# Fitting a nanobody to a bacterial cyclase

A lone phenylalanine is the only aromatic residue at this site on a cyclase from an Actinomycetes bacterium. It sits in a loop, between helices that mix polar and greasy side chains and a largely nonpolar stretch of strand.

Target sequence: MITLFIRHGVNDFDSFKKGYDDLKPIRDKLGVLKDAMYTEVGNENNITVTHTFATQELVDNFLTSSELQAAVNDLGVIADSFTAVITEQV

Starting nanobody: QVQLVESGGGLVQPGGSLRLSCAASGFTLRRHFMSWVRQAPGEGFEWVSSITSTGKTGDGDSAKGRFTTSRDDAKNTLYLQMSNLQPEDTGVYYCATAAFAFFRGPDSSWGQGTQVTVSS

Predicted starting complex, target first:
Amino acid sequence: MITLFIRHGVNDFDSFKKGYDDLKPIRDKLGVLKDAMYTEVGNENNITVTHTFATQELVDNFLTSSELQAAVNDLGVIADSFTAVITEQV
Amino acid sequence: QVQLVESGGGLVQPGGSLRLSCAASGFTLRRHFMSWVRQAPGEGFEWVSSITSTGKTGDGDSAKGRFTTSRDDAKNTLYLQMSNLQPEDTGVYYCATAAFAFFRGPDSSWGQGTQVTVSS
């Protein structure tokens, strides 16, 4: 099991949340088995998202998806605040 | 220290080809998700292509069918082979770690860029 941890700021939480939820069919198609969203305590515009995958190959498909990359442009992500880490449970 | 140095840019005529290089030092390039990103004069950044640690590649719409991303593990170098270049491909080309598409953050590393100019 591999979990992709993504953190970034957003311009507006409600708009981001709605757009993120609308993209679930794309995430499901790309093999995301479980997702979760968190906000920083006291700062709802600092988002952490987790995506769990069965294999590294599925993570690679997710990261190289032209369809997903086009869709995330409209989510209101603050581009200079972005980090992502591919993790495995120890 | 982590360093990325792009090279191989230049002036070409429409329909021409270029091969860009990104030499990495301070880390092993193969272990990272790597991306090519470009910026035209007065424009924002645009995702060109990426290669994963397993060698899978993905291309942005503007690069699809024309550009090929590869790496040479022995030289710790990332490549972008560009063909059928058009004036719209003019810009500064960067290689980057820890970036997703055109997103960047405090953990990302970018090179200085290499200029590509396509003009008749």
């Amino acid at each position: 099991m591999i979990t992709l941890f993504i953190r970034h700021g957003v311009n507006d939480f409600d708009s981001f949340k709605k757009g993120y939820d609308d993209l679930k069919p794309i995430r499901d198609k790309l093999g995301v088995l479980k997702d979760a969203m968190y906000t920083e305590v006291g700062n709802e515009n600092n988002i952490t998202v987790t995506h769990t995958f069965a294999t590294q190959e599925l993570v690679d498909n997710f990261l190289t998806s032209s369809e997903l990359q086009a869709a995330v442009n409209d989510l209101g992500v603050i581009a200079d605040s972005f980090t992502a880490v591919i993790t495995e449970q120890v | 220290q982590v360093q990325l140095v792009e090279s191989g840019g230049g002036l070409v005529q429409p329909g021409g080809s270029l091969r860009l290089s990104c030499a990495a030092s301070g880390f092993t390039l193969r272990r990272h998700f790597m991306s090519w990103v470009r910026q035209a004069p007065g424009e924002g950044f645009e995702w060109v292509s990426s290669i994963t640690s397993t060698g899978k590649t993905g291309d942005g719409d503007s690069a699809k069918g024309r550009f090929t991303t590869s790496r040479d593990d022995a030289k710790n170098t990332l490549y972008l082979q560009m063909s059928n270049l058009q004036p719209e491909d003019t810009g500064v080309y960067y290689c980057a770690t820890a970036a997703f598409a055109f997103f960047r953050g405090p953990d990302s590393s970018w090179g200085q860029g290499t200029q590509v100019t396509v003009s008749s």

Every structure and binding outcome here comes from a computer prediction, and none is measured. Residues are numbered sequentially along each chain, without an antibody numbering scheme.

At the start, the binder's CDR2 hydrogen-bonds to target Asp60, while its CDR3 lies across that phenylalanine, Phe82. Each mutant makes replacements in the best design so far and is compared with it.

## The CDR3 loop

Q: What happens if we change binder Ala101 to Arg and Phe103 to Leu?

A: The pair is expected to reduce affinity and is dropped. Ala101 rests against target Gln69, and Phe103 covers target Val72, Val77, Ala79 and Phe82. The mutant cannot be placed reliably, and neither replacement can be blamed alone.

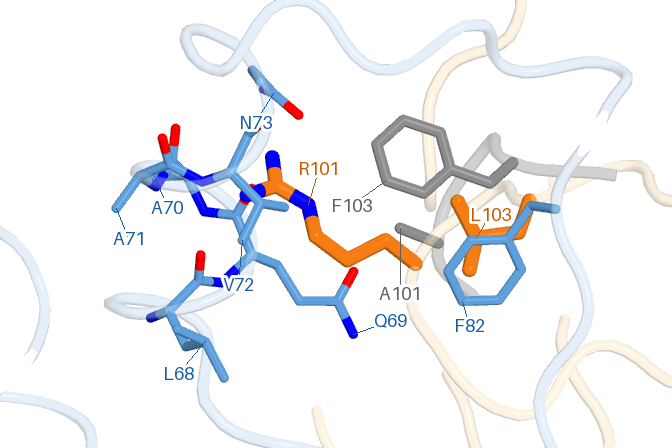
Ala101 to Arg and Phe103 to Leu, overlaid on the earlier pose near target Gln69, Val72 and Phe82, with old side chains gray, new ones orange and target residues blue. Here and below, any dashes link polar atoms that lie close in one sampled model; the text follows the consensus of the predictions, so the two can differ.

Q: How about Ala99 to Met?

A: This is expected to enhance affinity, and Met99 is kept. Alanine makes no lasting contact, whereas methionine reaches target Leu63, Ala84 and Ile86 and adds a backbone hydrogen bond to target Gln69. Its long, flexible side chain probably fills nonpolar space that alanine cannot reach.

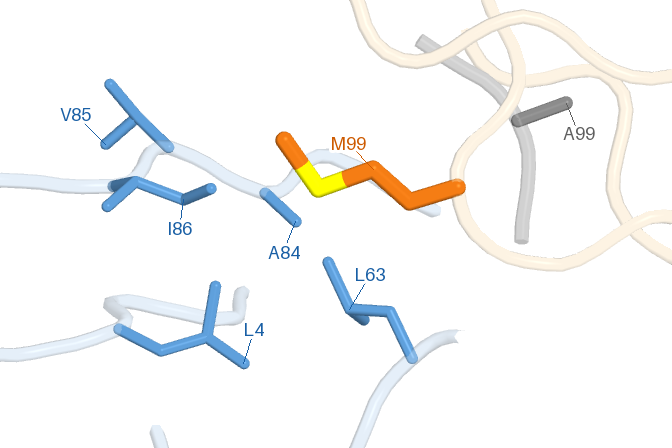
Ala99 to Met near target Leu63, Ala84 and Ile86, with the old binder overlaid on the new pose.

Q: What does Phe103 to Arg do?

A: Predicted affinity falls, so Phe103 stays. Arginine only grazes target Asn73, Val77 and Ala79, and binder Arg104 loses its backbone hydrogen bond with Ala79. A long cation seems a poor substitute on this greasy patch.

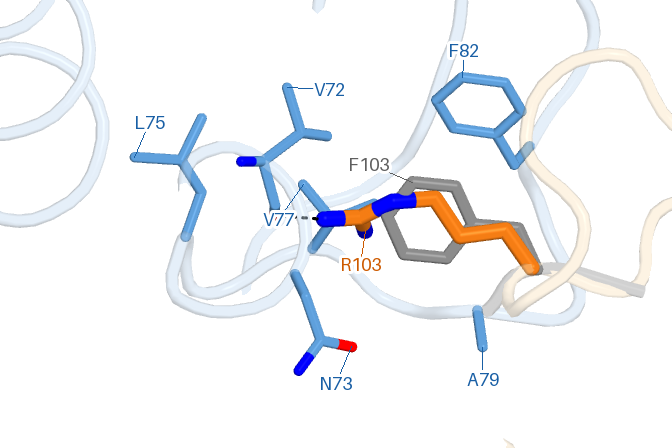
Phe103 to Arg beside target Val72, Val77, Ala79 and Phe82.

Q: And Gly105 to Arg?

A: A large loss of affinity is expected, and glycine remains. It lightly brushes target Ala79, Asp80 and Phe82, while the mutant has no dependable pose. The loop may need glycine's small size or backbone freedom here.

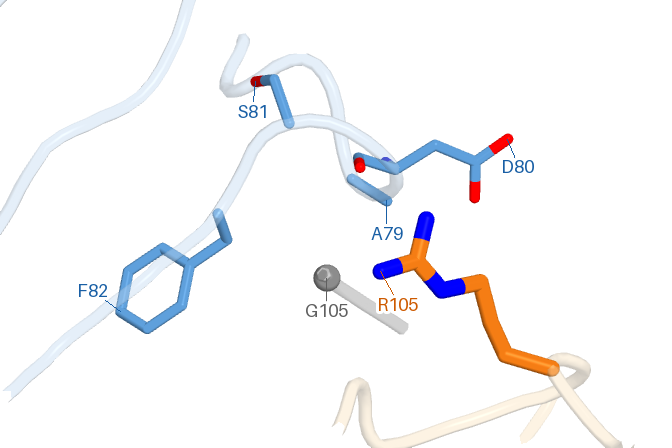
Gly105 to Arg, overlaid on the earlier pose near target Ala79, Asp80 and Phe82.

## Around target Leu63

Q: In CDR1, what follows from changing Phe33 to Ile?

A: Expected affinity holds about level, and the replacement is not adopted. Either side chain leans on target Leu63, so that contact apparently needs no ring. Binder Met99 gains target Leu4, while binder Pro106 loses target Ser81.

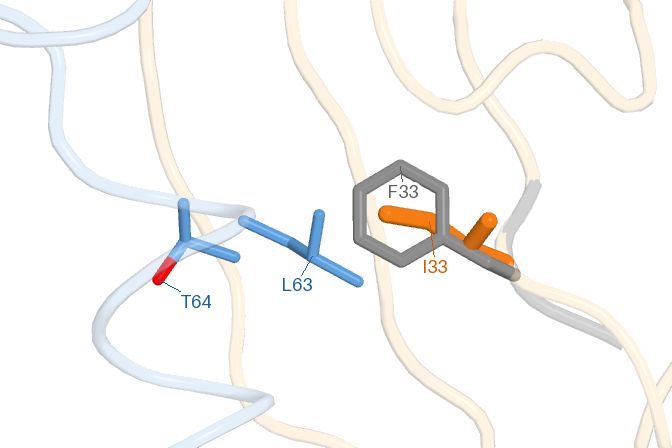
Phe33 to Ile beside target Leu63 and Thr64.

Q: Suppose we change Phe100 to Leu and Arg104 to Asn?

A: Together they are expected to reduce affinity sharply, and both are discarded. Phe100 nestles among target Leu63, Leu68, Gln69, Val72 and Phe82, and Arg104 pairs its backbone with target Ala79. Losing the ring is a plausible cause, but the mutant's position is uncertain and the two effects cannot be separated.

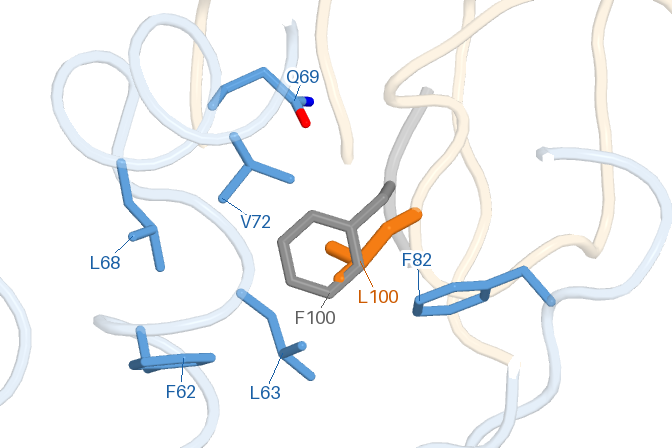
Phe100 to Leu among target Leu63, Leu68, Val72 and Phe82.

Q: What if Phe33 to Ile comes with Asp59 to Tyr in CDR2?

A: The combination is expected to enhance affinity, and both carry forward. Ile33 still meets target Leu63, and position 59 still only skims target Ser66. Binder Met99 gains target Leu4, and binder Gly105 gains a backbone hydrogen bond with target Ala79. Since Ile33 alone is neutral, Tyr59 or the pairing likely matters, though tyrosine's own contacts do not show why.

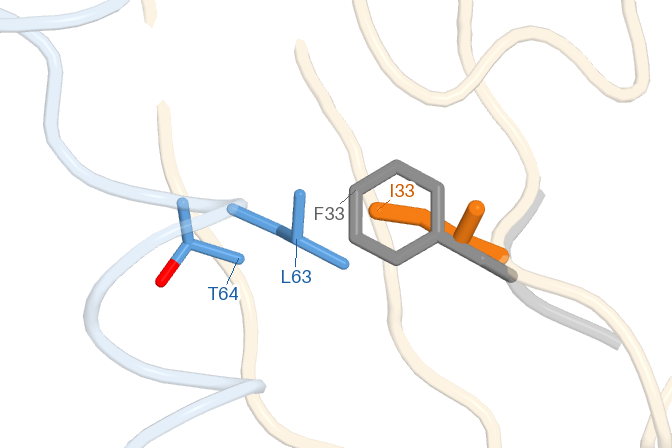
Phe33 to Ile in the double mutant, near target Leu63 and Thr64.

## The patch at target Val72 and Val77

Q: Back in CDR3, how do Phe102 to Thr and Phe103 to Leu fare?

A: Little change in affinity is predicted, so neither is kept. Thr102 preserves the contact with target Asn73 and adds a hydrogen bond, while Leu103 covers the same four residues as the ring. Possibly offsetting that bond, binder Met99 loses target Leu4 and binder Phe100 loses target Gln69.

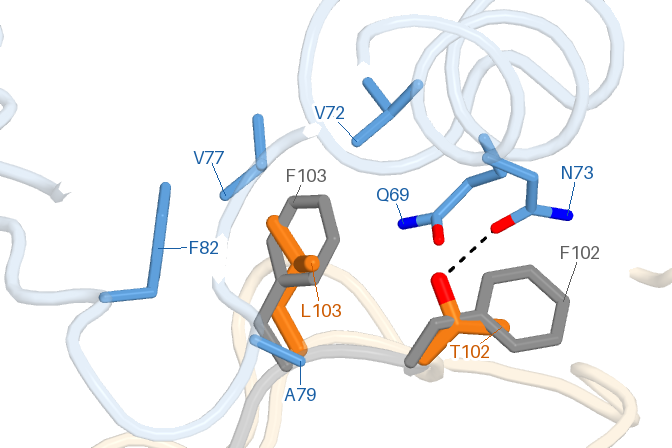
Phe102 to Thr and Phe103 to Leu near target Val72, Asn73, Val77 and Phe82.

Q: What about Phe103 to Asp?

A: It is expected to enhance affinity greatly, giving a new best design so far. Aspartate keeps only target Phe82, and binder Phe102 takes over target Val72 and Val77. Binder Asp61, in the framework, gains a hydrogen bond to target Ser66. In exchange, binder Phe100 leaves target Leu63 and Leu68, and binder Ala101 loses a backbone hydrogen bond to target Gln69. The short, polar side chain may help mainly by letting its neighbours settle differently.

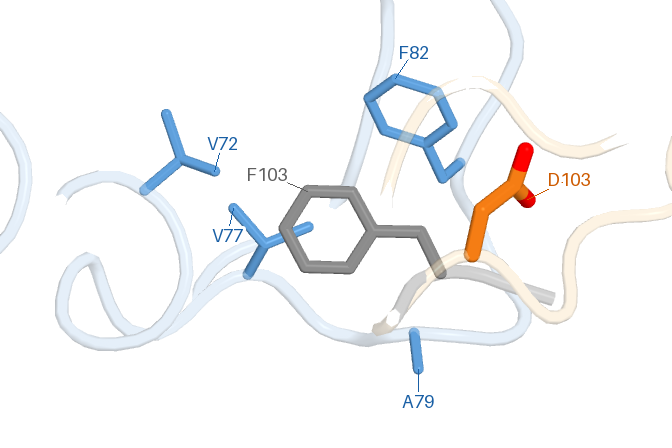
Phe103 to Asp beside target Val72, Val77, Ala79 and Phe82.

## CDR2 and the length of CDR3

Q: How does the design respond to Tyr59 to His?

A: Affinity is expected to stay about the same, and Tyr59 remains. Tyrosine grazes target Thr64 and Ser66, histidine only Ser66. With so little contact, the two rings seem interchangeable.

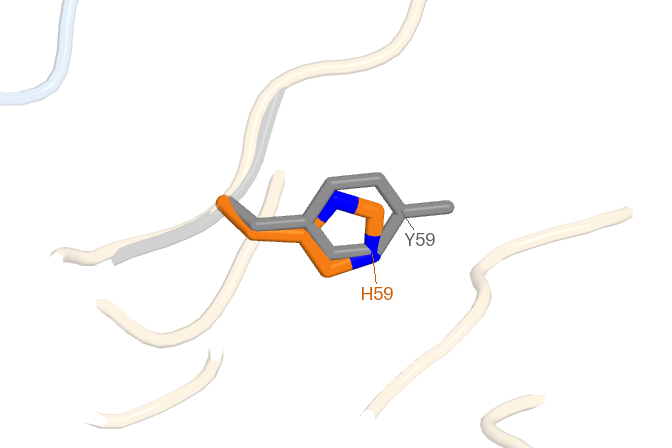
Tyr59 to His, with no target residue near enough to draw.

Q: Now take Thr57 to Asn with Asp103 to Arg. What results?

A: Predicted affinity drops steeply, and the pair is rejected. Position 57 hardly meets target Thr64 either way. Arg103 trades target Phe82 for Ile78 and a backbone hydrogen bond with Ala79, while binder Asp61 loses its bond to target Ser66. The earlier arginine mutant makes position 103 the likelier cause, without proving it.

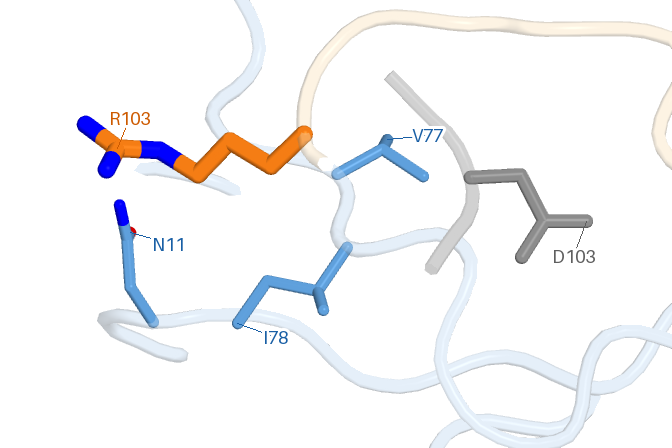
Asp103 to Arg near target Val77 and Ile78, with the old binder overlaid on the new pose.

Q: What comes of Pro106 to Gly?

A: This is expected to reduce affinity greatly, so proline stays. Proline sits against target Thr83, whereas glycine merely brushes target Ala79 and Phe82. Binder Asp107 picks up Thr83, but binder Arg104 and Asp61 lose their hydrogen bonds. Proline's rigidity probably holds the loop in shape.

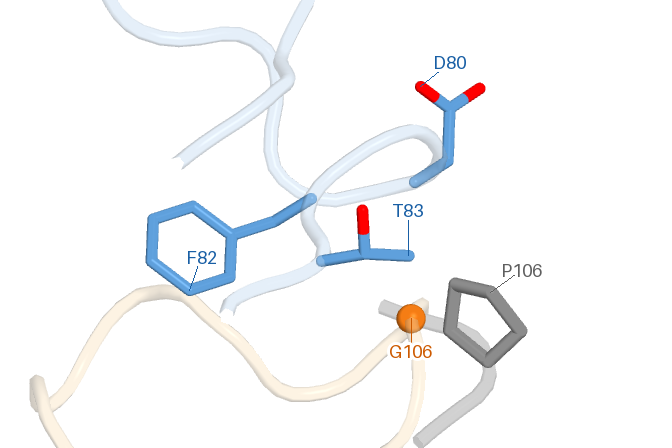
Pro106 to Gly near target Asp80, Phe82 and Thr83.

Q: And Met99 to Ser together with Asp103 to Arg?

A: Much weaker binding is predicted, and neither is retained. Met99 spans target Leu4, Leu63, Ala84 and Ile86, and Asp103 touches target Phe82, but the mutant finds no trustworthy pose. Serine seems too short and polar for that cluster, though arginine could also account for the loss.

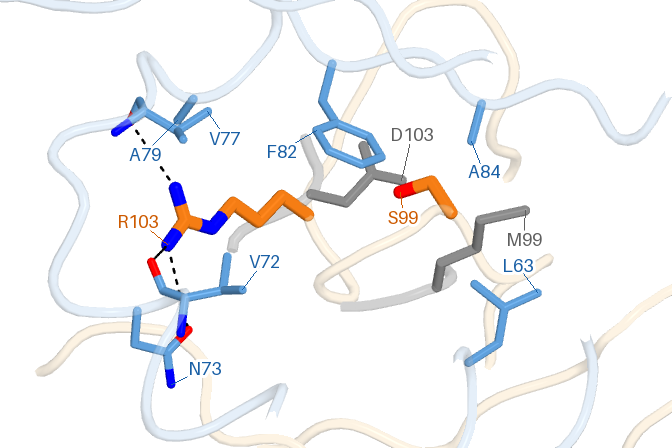
Met99 to Ser and Asp103 to Arg near target Leu63, Val77, Phe82 and Ala84.

Q: Where do Phe100 to Tyr and Pro106 to His lead?

A: They are expected to reduce affinity substantially and are set aside. Phe100 contacts target Gln69, Val72 and Phe82, and Pro106 contacts target Thr83, yet neither new residue holds a stable contact. A hydroxyl in greasy surroundings, a looser loop, or both may be responsible.

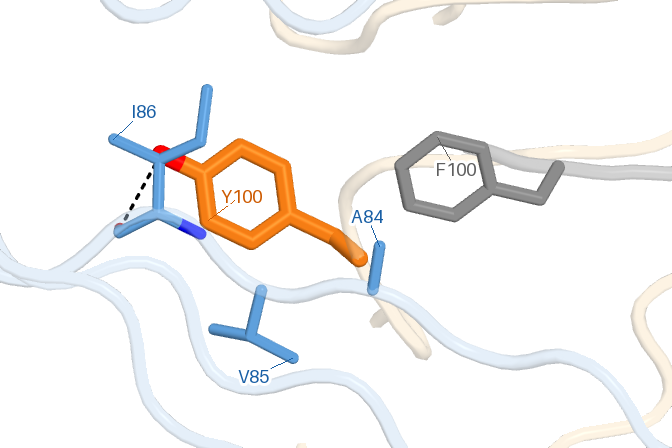
Phe100 to Tyr near target Ala84, Val85 and Ile86, with the old binder overlaid on the new pose.

## Around target Ala79 and Phe82

Q: What is the effect of Arg104 to Pro?

A: Expected affinity falls a long way, so Arg104 stays. Arginine lies against target Ala79 and bonds to its backbone, while proline keeps no consistent contact. Proline lacks an amide hydrogen and restricts the chain, which could disrupt that pairing. Farther off, binder Thr52 loses its hydrogen bond to target Asp60.

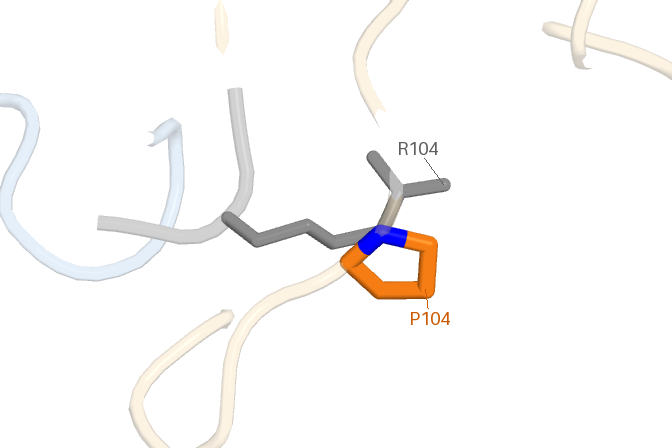
Arg104 to Pro, with the old binder overlaid on the new pose and no target residue near enough to draw.

Q: How about Phe102 to Tyr?

A: One added hydroxyl is expected to reduce affinity sharply, and Phe102 is retained. Both rings touch target Val72, Val77 and Phe82, so local contacts do not explain the result. Elsewhere, binder Trp47 loses target Thr64 and Ser65, and binder Lys56 loses its hydrogen bond to target Asn61, suggesting a wider shift.

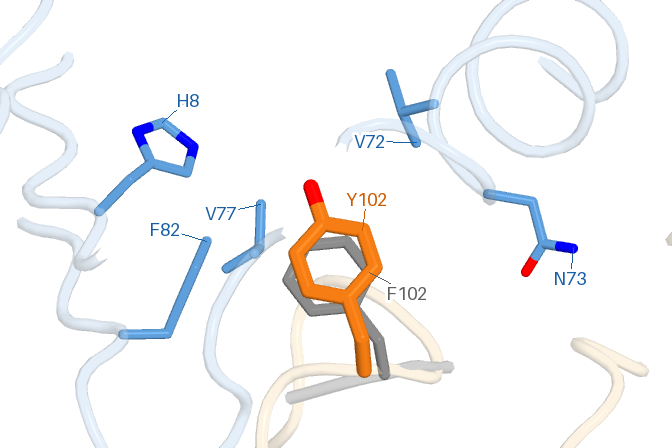
Phe102 to Tyr near target His8, Val72, Val77 and Phe82.

Q: What happens with Asp103 to Leu?

A: A large reduction in affinity is expected, and aspartate stays. Leucine adds target Val77 and Ala79, and binder Phe100 regains target Leu63 and Leu68. However, binder Phe102 loses target Val77 and Phe82, and binder Asp61 loses target Ser66. A greasy residue at 103 seems to compete with Phe102 for the same patch.

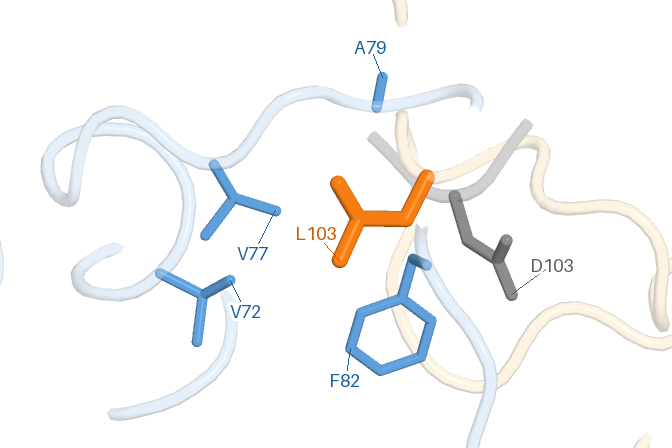
Asp103 to Leu beside target Val72, Val77, Ala79 and Phe82.

## The whole interface

The best design overall carries Phe33 to Ile, Asp59 to Tyr, Ala99 to Met and Phe103 to Asp. Its interface is confidently modelled, and its predicted affinity is far above that of the starting nanobody.

Final nanobody: QVQLVESGGGLVQPGGSLRLSCAASGFTLRRHIMSWVRQAPGEGFEWVSSITSTGKTGYGDSAKGRFTTSRDDAKNTLYLQMSNLQPEDTGVYYCATAMFAFDRGPDSSWGQGTQVTVSS

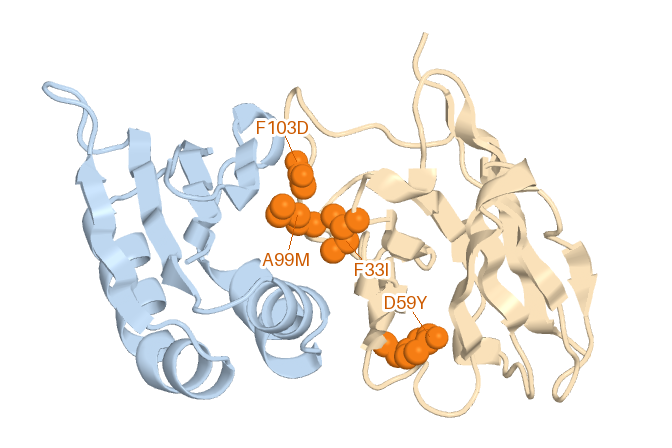
The final complex, with the target pale blue, the binder pale orange and side chains that differ from the start as orange spheres.

The predictions favor a nonpolar core built from CDR3: a long Met99 reaching target Leu4, Leu63, Ala84 and Ile86, with Phe100 and Phe102 against target Val72 and Phe82. At binder position 103 they prefer aspartate to phenylalanine, leucine or arginine, even though the greasy alternatives touch more of the target. Binder Arg104 and Gly105 supply backbone hydrogen bonds to target Ala79, probably braced by Pro106.

Around that core, the favored design sets binder Trp47 against target Thr64 through Ser66. It also hydrogen-bonds through Thr52 and Thr54 to target Asp60, through Lys56 to target Asn61, and through Asp61 and Lys64 to target Ser66. Binder position 33 accepts isoleucine or phenylalanine, and 59 accepts tyrosine or histidine. The predictions argue against tyrosine at 102, arginine at 103 or 105, proline at 104 and glycine at 106.